# Changing a minibinder against thioredoxin, residue by residue

The target was thioredoxin from *Mycoplasmopsis felifaucium*.

Target sequence: MKLLPWKDVERFIKHSENNKDVFFVFFTVENNQICKIMKRIMYSVENKYKDRQDILFYEVNAIESGLYMQPGTEYQLLEVPTFCVIQNKKIKYLGHNFYPEEILVDWIDEVCE

Starting binder, 86 residues: NLYKDPSEVKKGESVKLGDVKVSPEYRIYKKNNIVELVMTIEKNGVTFSIIMPLDLKKTKFSKDDLEEIADAGERWAKQLAEEFAK

Folding the sequences together gives this model.
Amino acid sequence: MKLLPWKDVERFIKHSENNKDVFFVFFTVENNQICKIMKRIMYSVENKYKDRQDILFYEVNAIESGLYMQPGTEYQLLEVPTFCVIQNKKIKYLGHNFYPEEILVDWIDEVCE
Amino acid sequence: NLYKDPSEVKKGESVKLGDVKVSPEYRIYKKNNIVELVMTIEKNGVTFSIIMPLDLKKTKFSKDDLEEIADAGERWAKQLAEEFAK
């Protein structure tokens, strides 16, 4: 999963030419055990969609993003890791801490239907 | 804050792998279409919990099929035990 600055990921989402493109954004911090666990799970999730050019996976450092511990933001980054599925510039699914692969896959498949 | 008294609380089977024990508990909130899956992890004399709220309207699980939710939660507890045992 590619780690990028939030400003770049946000720009890709806002300027996406295809409203059906799915962006999976994975917000993490360094030296966090749940983030380490979820990185391994997220590798498996991303690999399942490796042949899909319309499903894009990005990791963002939550602290670098400026969203971490900021109440009132739409990403709700008061907990890490945070999982965000975005389509058509709207958050379709949002979750925190731990989600198994099958739930994350369900989120992606639901928005692709 | 968002959820008061659950409609039902169930405890799942604990998973033990080496020095790791994961114990699932399911809190079902039918009025909100939410299941809170609480995973209690015990490792090296330390105990903590991870809370995973599932919005049933945004998953494939039926809110009326508690056996399906419990079976999935046991698989997920096993996955957590495996990850924490690494």
């Amino acid at each position: 999963m590619k780690l990028l600055p939030w400003k770049d990921v946000e720009r890709f989402i806002k300027h996406s030419e295809n409203n059906k493109d799915v962006f999976f954004v994975f917000f993490t911090v360094e030296n966090n055990q749940i983030c380490k666990i979820m990185k391994r799970i997220m590798y498996s999730v991303e690999n399942k969609y490796k042949d899909r050019q319309d499903i894009l996976f990005y990791e963002v450092n939550a602290i670098e993003s400026g969203l971490y511990m900021q109440p009132g933001t739409e990403y709700q980054l008061l907990e890490v890791p945070t999982f965000c599925v975005i389509q058509n510039k709207k958050i379709k699914y949002l979750g925190h801490n731990f989600y198994p692969e099958e739930i994350l896959v369900d989120w992606i498949d639901e928005v692709c239907e | 804050n968002l959820y008061k008294d659950p409609s039902e609380v169930k405890k799942g089977e604990s998973v033990k792998l080496g020095d790791v024990k994961v114990s699932p508990e399911y809190r079902i909130y039918k009025k909100n279409n939410i299941v809170e899956l609480v995973m209690t992890i015990e490792k090296n004399g330390v105990t903590f919990s991870i809370i995973m709220p599932l919005d049933l309207k945004k998953t494939k699980f039926s809110k009326d099929d508690l056996e399906e939710i419990a079976d999935a939660g046991e698989r997920w507890a096993k996955q957590l035990a495996e990850e924490f045992a690494k």

All structures and binding outcomes described here were computed predictions, not measurements.

## 1. K57R

The first mutant carried K57R, in a binder loop where lysine had no steady contact with the target. Predicted affinity stayed about the same, so the starting design remained the reference. The mutant could not be placed confidently on the target. Keeping a positive charge away from the interface probably altered little.

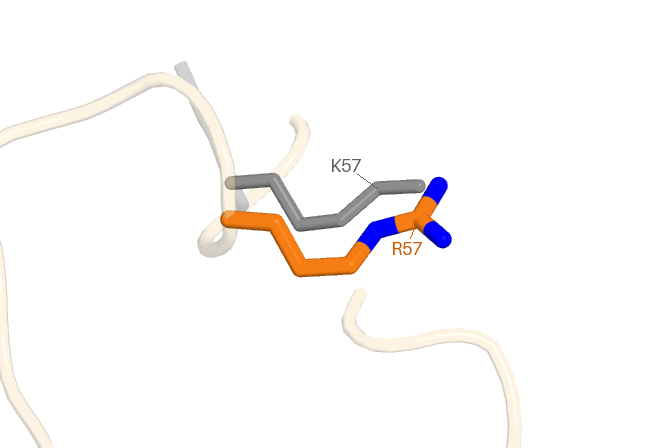
K57R, with the old side chain gray and the new one orange; target residues, blue in the close-ups, are too distant to appear here. Only one of the repeated predictions is pictured each time, with dashes for its possible hydrogen bonds; some don't hold up in repeat predictions, and the text doesn't count them.

## 2. T59S and Q79A

Both changes shortened a side chain. The loop residue T59 had no steady target contact, while Q79, on the binder's helix, grazed the target's I41, F98, P100 and E101. Swapped into the reference, the pair impaired predicted binding and was dropped. No reliable pose emerged, and neither change could be blamed individually.

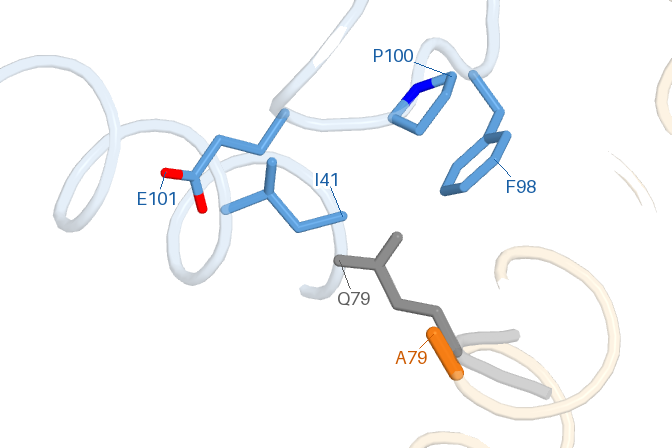
Q79A laid onto the reference pose, near target I41, F98, P100 and E101.

## 3. R75F

R75F replaced a helix arginine that formed a salt bridge with the target's E102. The model suggested that this enhanced recognition of the target, and the mutant became the reference.

F75 lay against target P100 and E102. Binder I50 and M52 gained contact with target N97, and I51 made a backbone hydrogen bond to it, while binder W76 lost its hydrogen bond to E102. A flat ring against proline, together with a closer-fitting strand, apparently outweighed the lost polar interactions.

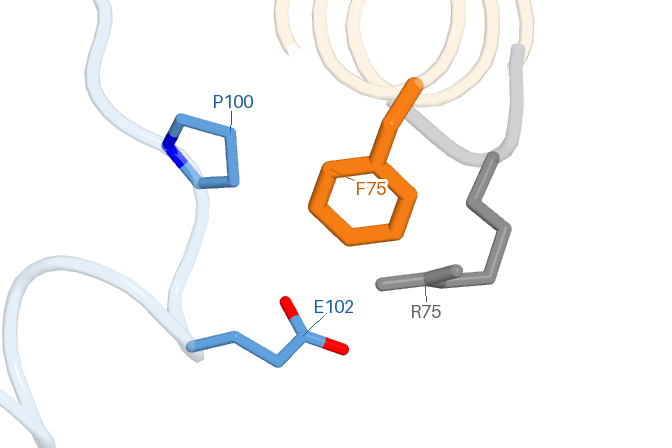
R75F beside target P100 and E102.

## 4. Q79E

Q79E put a negative charge on the helix where glutamine now rested against target F98 and P100. This mutant's binding was predicted to be far weaker than that of the reference, which was kept. Its placement was uncertain, but in the reference pose a carboxylate would probably have been poorly accommodated beside these nonpolar residues.

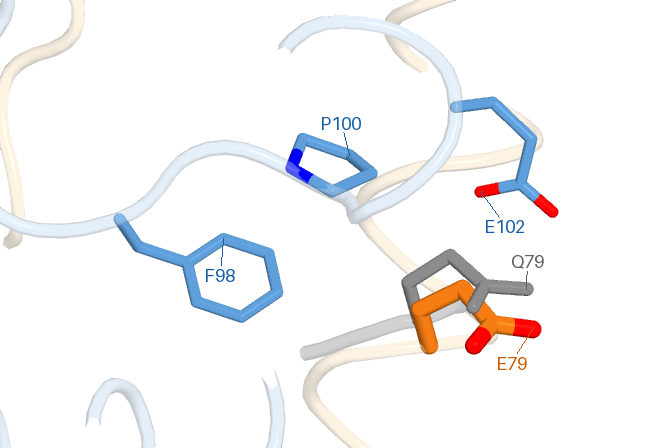
Q79E laid onto the reference pose, near target F98, P100 and E102.

## 5. A72F and W76F

Two helix positions became phenylalanine. A72 had no steady target contact, whereas W76 hydrogen-bonded to the backbone of target F98 and lay against F98, Y99, P100 and I103. Predicted affinity went down, and the reference stood. There was no trustworthy pose. Phenylalanine cannot donate tryptophan's hydrogen bond, which may have mattered in this setting, but the two effects were not separated.

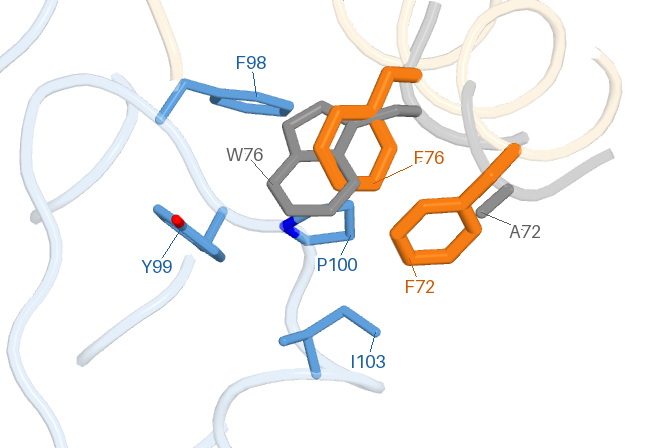
W76F and A72F with target F98, Y99, P100 and I103.

## 6. E68F

E68F exchanged an acid for an aromatic ring at a helix position lacking steady target contact. The change impaired modelled binding and was not kept. The complex was poorly defined, and the contacts offered no explanation.

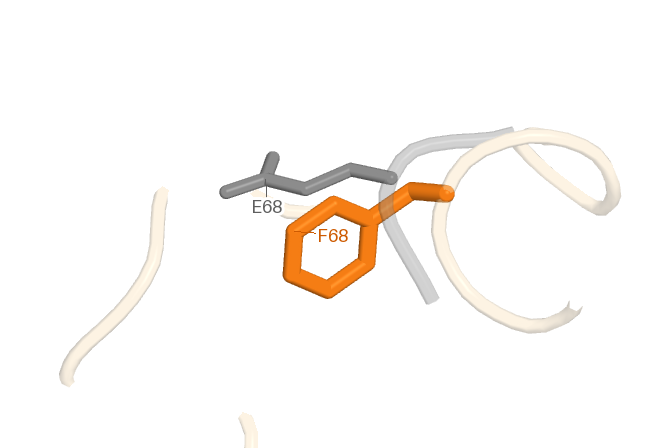
E68F, with no target residue near enough to draw.

## 7. L80I and F84V

These changes introduced beta-branched residues late in the binder's helix. L80 had touched target F98, and F84 had covered target Q33, I34 and I37. The model suggested that the pair greatly hindered recognition, so it was discarded. No dependable pose was found. Valine would cover less surface than phenylalanine, and beta-branched residues tend to suit helices less well, so either change could have contributed.

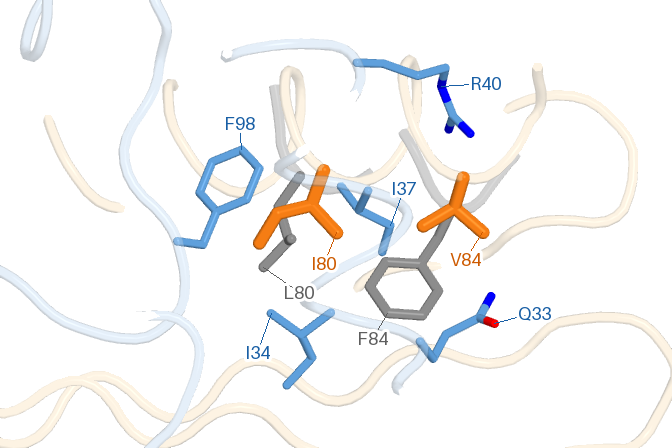
F84V and L80I with target Q33, I34, I37, R40 and F98.

## 8. I50L and F75V

I50L altered a strand residue that touched target N97, and F75V removed the helix ring lying against target P100 and E102. Binding was predicted to be much weaker than for the reference, which stayed. The model could not settle on a pose. Valine may have been too short to replace the ring, though I50L could also have disturbed the strand's fit.

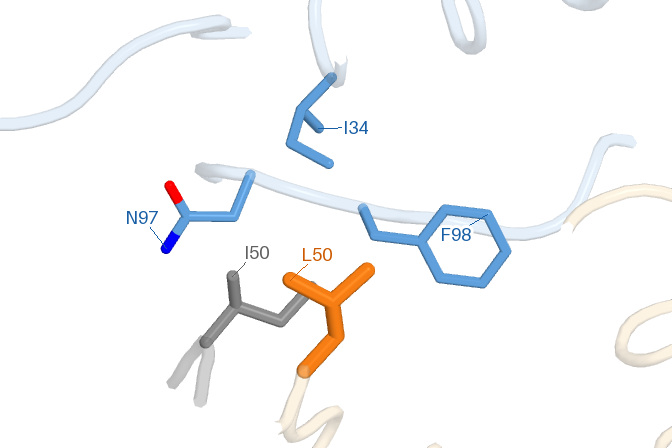
I50L near target I34, N97 and F98.

## 9. K60L and F75K

K60L removed a loop lysine that touched target D106 and formed a salt bridge with it. F75K put a positive charge in place of the ring beside target P100 and E102. Predicted affinity fell sharply, and neither change was kept. The binding geometry was unresolved. Giving up both a salt bridge and an aromatic contact plausibly cost more than the new lysine could recover near E102.

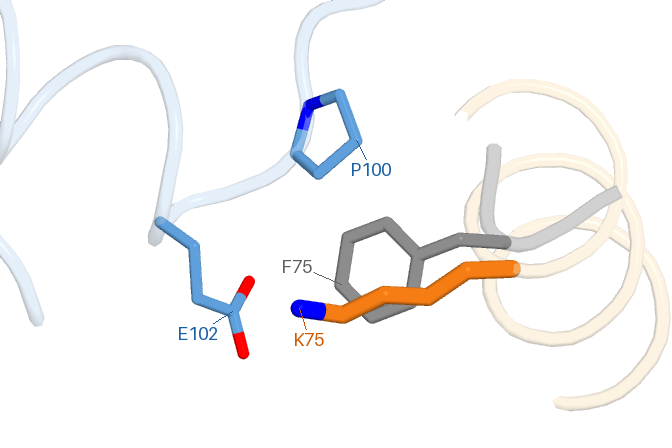
F75K laid onto the reference pose, beside target P100 and E102.

## 10. I51V and F84H

I51V shortened the strand residue whose backbone bonded to target N97, while F84H changed the helix ring covering target Q33, I34 and I37. In the reference, these changes severely impaired predicted binding and were set aside. No convincing pose resulted. Valine retains the same backbone groups, so the more polar histidine facing the isoleucines was the likelier culprit, although it was not tested alone.

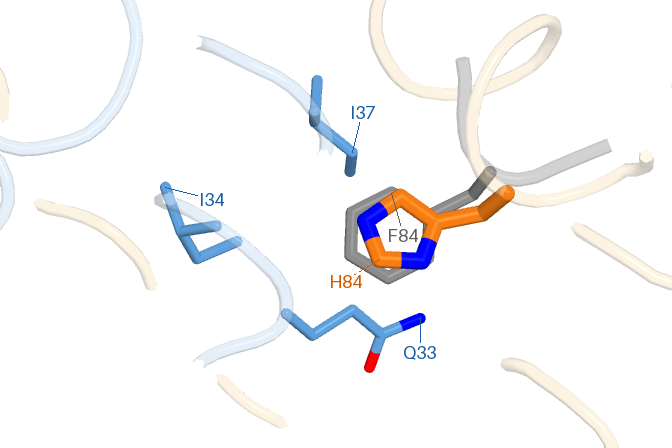
F84H laid onto the reference pose, near target Q33, I34 and I37.

## 11. M52W and K58W

This mutant gained two tryptophans. M52, on the strand, had nestled against target N97, F98 and Y99, while the loop residue K58 only brushed target K92 and Y93. The model suggested far poorer recognition, and the reference was retained. The mutant's position was unreliable. A rigid indole may not have fitted where flexible methionine did, but K58W could have shared the responsibility.

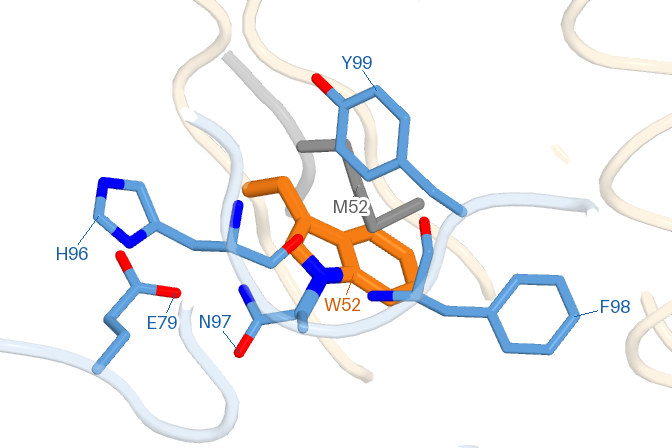
M52W among target E79, H96, N97, F98 and Y99.

## 12. L80W and F84D

L80W enlarged the helix residue touching target F98, and F84D put an acid where a ring had met target Q33, I34 and I37. Computed binding was far weaker than the reference's, and the pair was dropped. No clear pose was obtained. Crowding at binder position 80 and a charge against the target's isoleucines were both plausible causes.

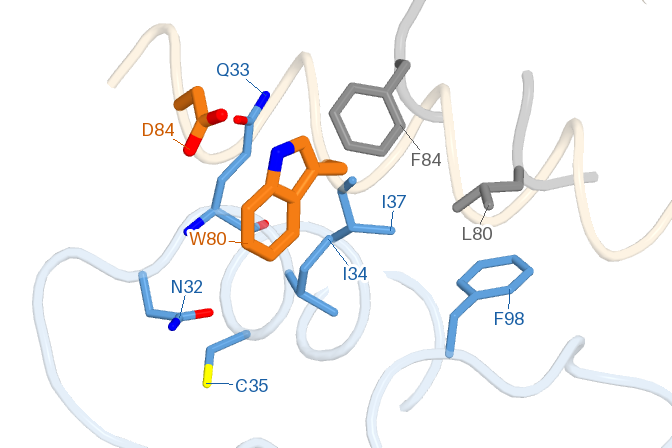
F84D and L80W laid onto the reference pose, near target Q33, I34, I37 and F98.

## 13. K86F

K86F replaced the binder's terminal lysine, which sat close to the like charge of target R40. Predicted affinity dropped steeply, so the lysine stayed. The mutant had no well-defined pose. Removing a repulsion might have been expected to help, and the contacts did not explain the loss.

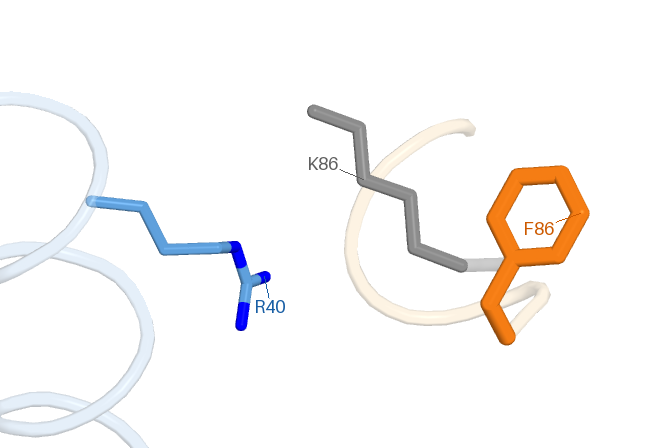
K86F laid onto the reference pose, beside target R40.

## 14. F75L

F75L kept a hydrophobic side chain on the helix beside target P100 and E102, but removed the ring. The change greatly impaired predicted binding and was not adopted. Although the pose was uncertain, this single change was informative. Together with the arginine, valine and lysine versions, it suggested that this reference depended on the ring's broad, flat shape, beyond hydrophobicity alone.

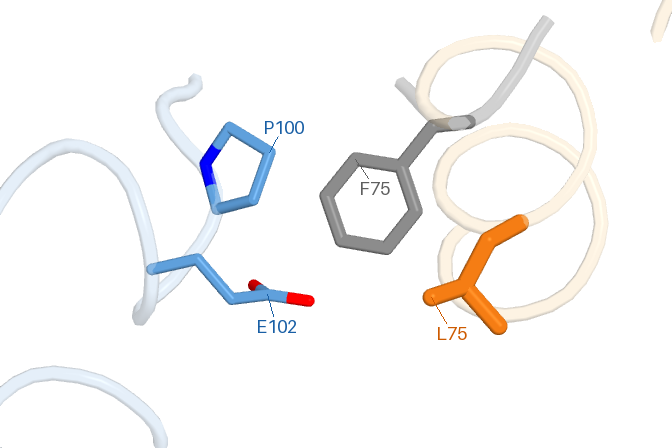
F75L beside target P100 and E102.

## 15. K58F and W76D

K58F changed the loop residue that skimmed target K92 and Y93. W76D replaced the helix tryptophan that bonded to the backbone of target F98 and contacted F98, Y99, P100 and I103. The model suggested a large loss of recognition, leaving the reference in place. No credible pose appeared. A small, charged aspartate probably suited this nonpolar patch badly, though its effect was not isolated.

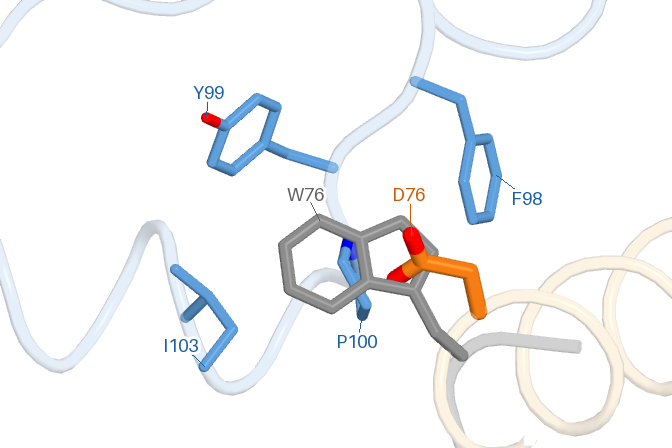
W76D with target F98, Y99, P100 and I103.

## 16. P53K and W76F

P53K replaced a strand proline that by now only grazed target Y99. W76F exchanged the tryptophan, with its hydrogen bond and contacts around target F98, for a smaller ring. Binding was predicted to be far stronger than the reference's, and this mutant took its place.

The pose shifted. K53 made a backbone hydrogen bond to target Y99, and F76 reached target I37, M38 and I41 as well as F98, Y99 and P100. Binder L37, M39 and I50 gained contact with F98 as Q79 and L80 lost it, and M52 left target N97.

Removing proline frees a backbone NH and may have eased pairing with the target's loop, while the smaller ring may have allowed the new fit. W76F had fared worse alongside A72F in mutant 5, so its value appeared to depend on context, and neither change could take sole credit.

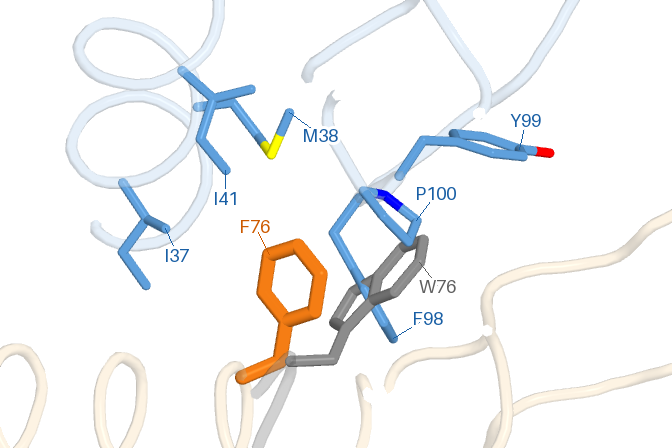
W76F, with the old binder laid onto the new pose, among target I37, M38, I41, F98, Y99 and P100.

## 17. A72F and Q79E

A72F and Q79E were both made on the helix of the new reference, where A72 touched target P100 and Q79 touched target I37. Predicted affinity went up, and the mutant became the reference.

F72 spread across target F98, Y99 and P100, while E79 kept the I37 contact and added a salt bridge to target R40. Binder I69 lost contact with target I103, and F76 with target I41 and Y99. Both changes had appeared in losing mutants. The shifted pose had probably given the ring a surface to cover and the acid a partner, though their separate contributions remained unknown.

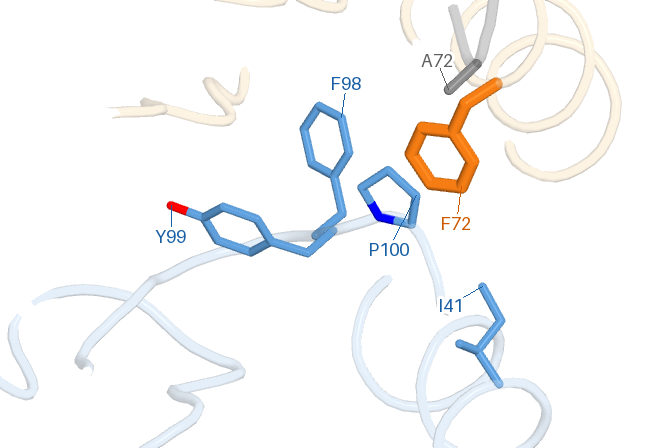
A72F with target I41, F98, Y99 and P100.

## 18. F61Y and E83Y

F61Y added a hydroxyl to a loop ring resting on target I103. E83Y replaced a helix glutamate that touched target Q33, K36 and I37 and formed a salt bridge with K36. Together they severely impaired predicted binding and were dropped. The pose was no longer dependable. The lost charge pair, or a polar group beside I103, could have been responsible.

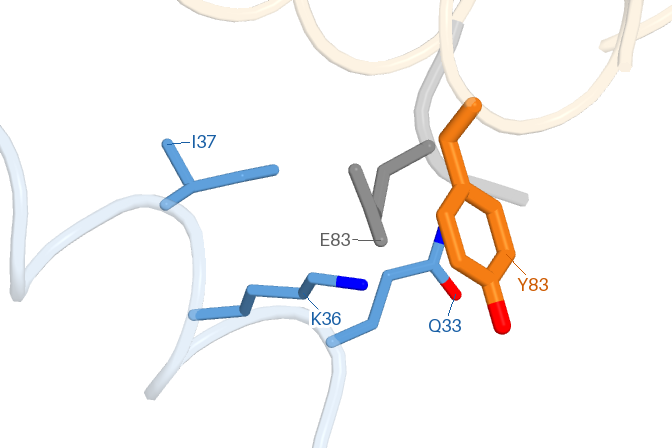
E83Y near target Q33, K36 and I37.

## The final design

Mutant 17 was the best overall, carrying P53K, A72F, R75F, W76F and Q79E. It had a confidently modelled interface and was predicted to bind far better than the starting design.

Final sequence: NLYKDPSEVKKGESVKLGDVKVSPEYRIYKKNNIVELVMTIEKNGVTFSIIMKLDLKKTKFSKDDLEEIADFGEFFAKELAEEFAK

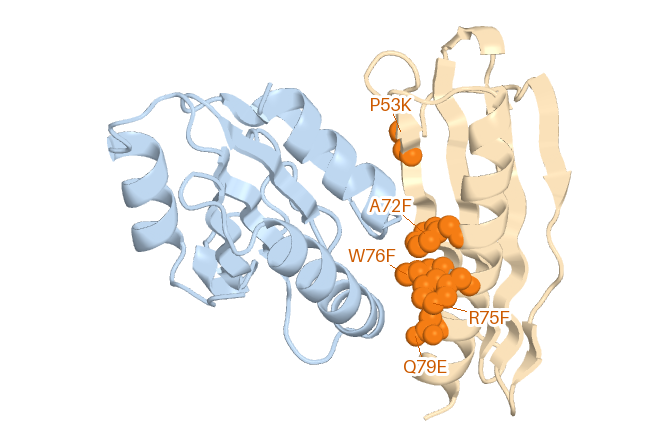
The final complex, with the target pale blue, the binder pale orange and the changed side chains as orange spheres.

## What this target wants from a binder

The predictions favored nonpolar cover for the target's N97 to P100 loop, especially F98, which binder L37, M39, I50, M52, F72 and F76 surrounded. Backbone hydrogen bonds from binder I51 to target N97 and from K53 to Y99 accompanied this packing. Phenylalanine was also favored at binder position 75 in the earlier pose, although it was not among the final contacts.

Hydrophobic side chains suited the neighboring target helices too: binder F76 and L80 against I37, F84 against I34, and L54 and F61 against I103. Around these, the favored design paired opposite charges, with binder E79 at target R40, E83 at K36 and K60 at E110.

The predictions argued against acids facing nonpolar surface without a partner. More tentatively, since these changes came in pairs, they disfavored small or polar residues at binder position 84, aspartate at 76 and tryptophan at 52 or 80. These preferences could depend on the pose, since changes that lost in one setting belonged to the best design in another.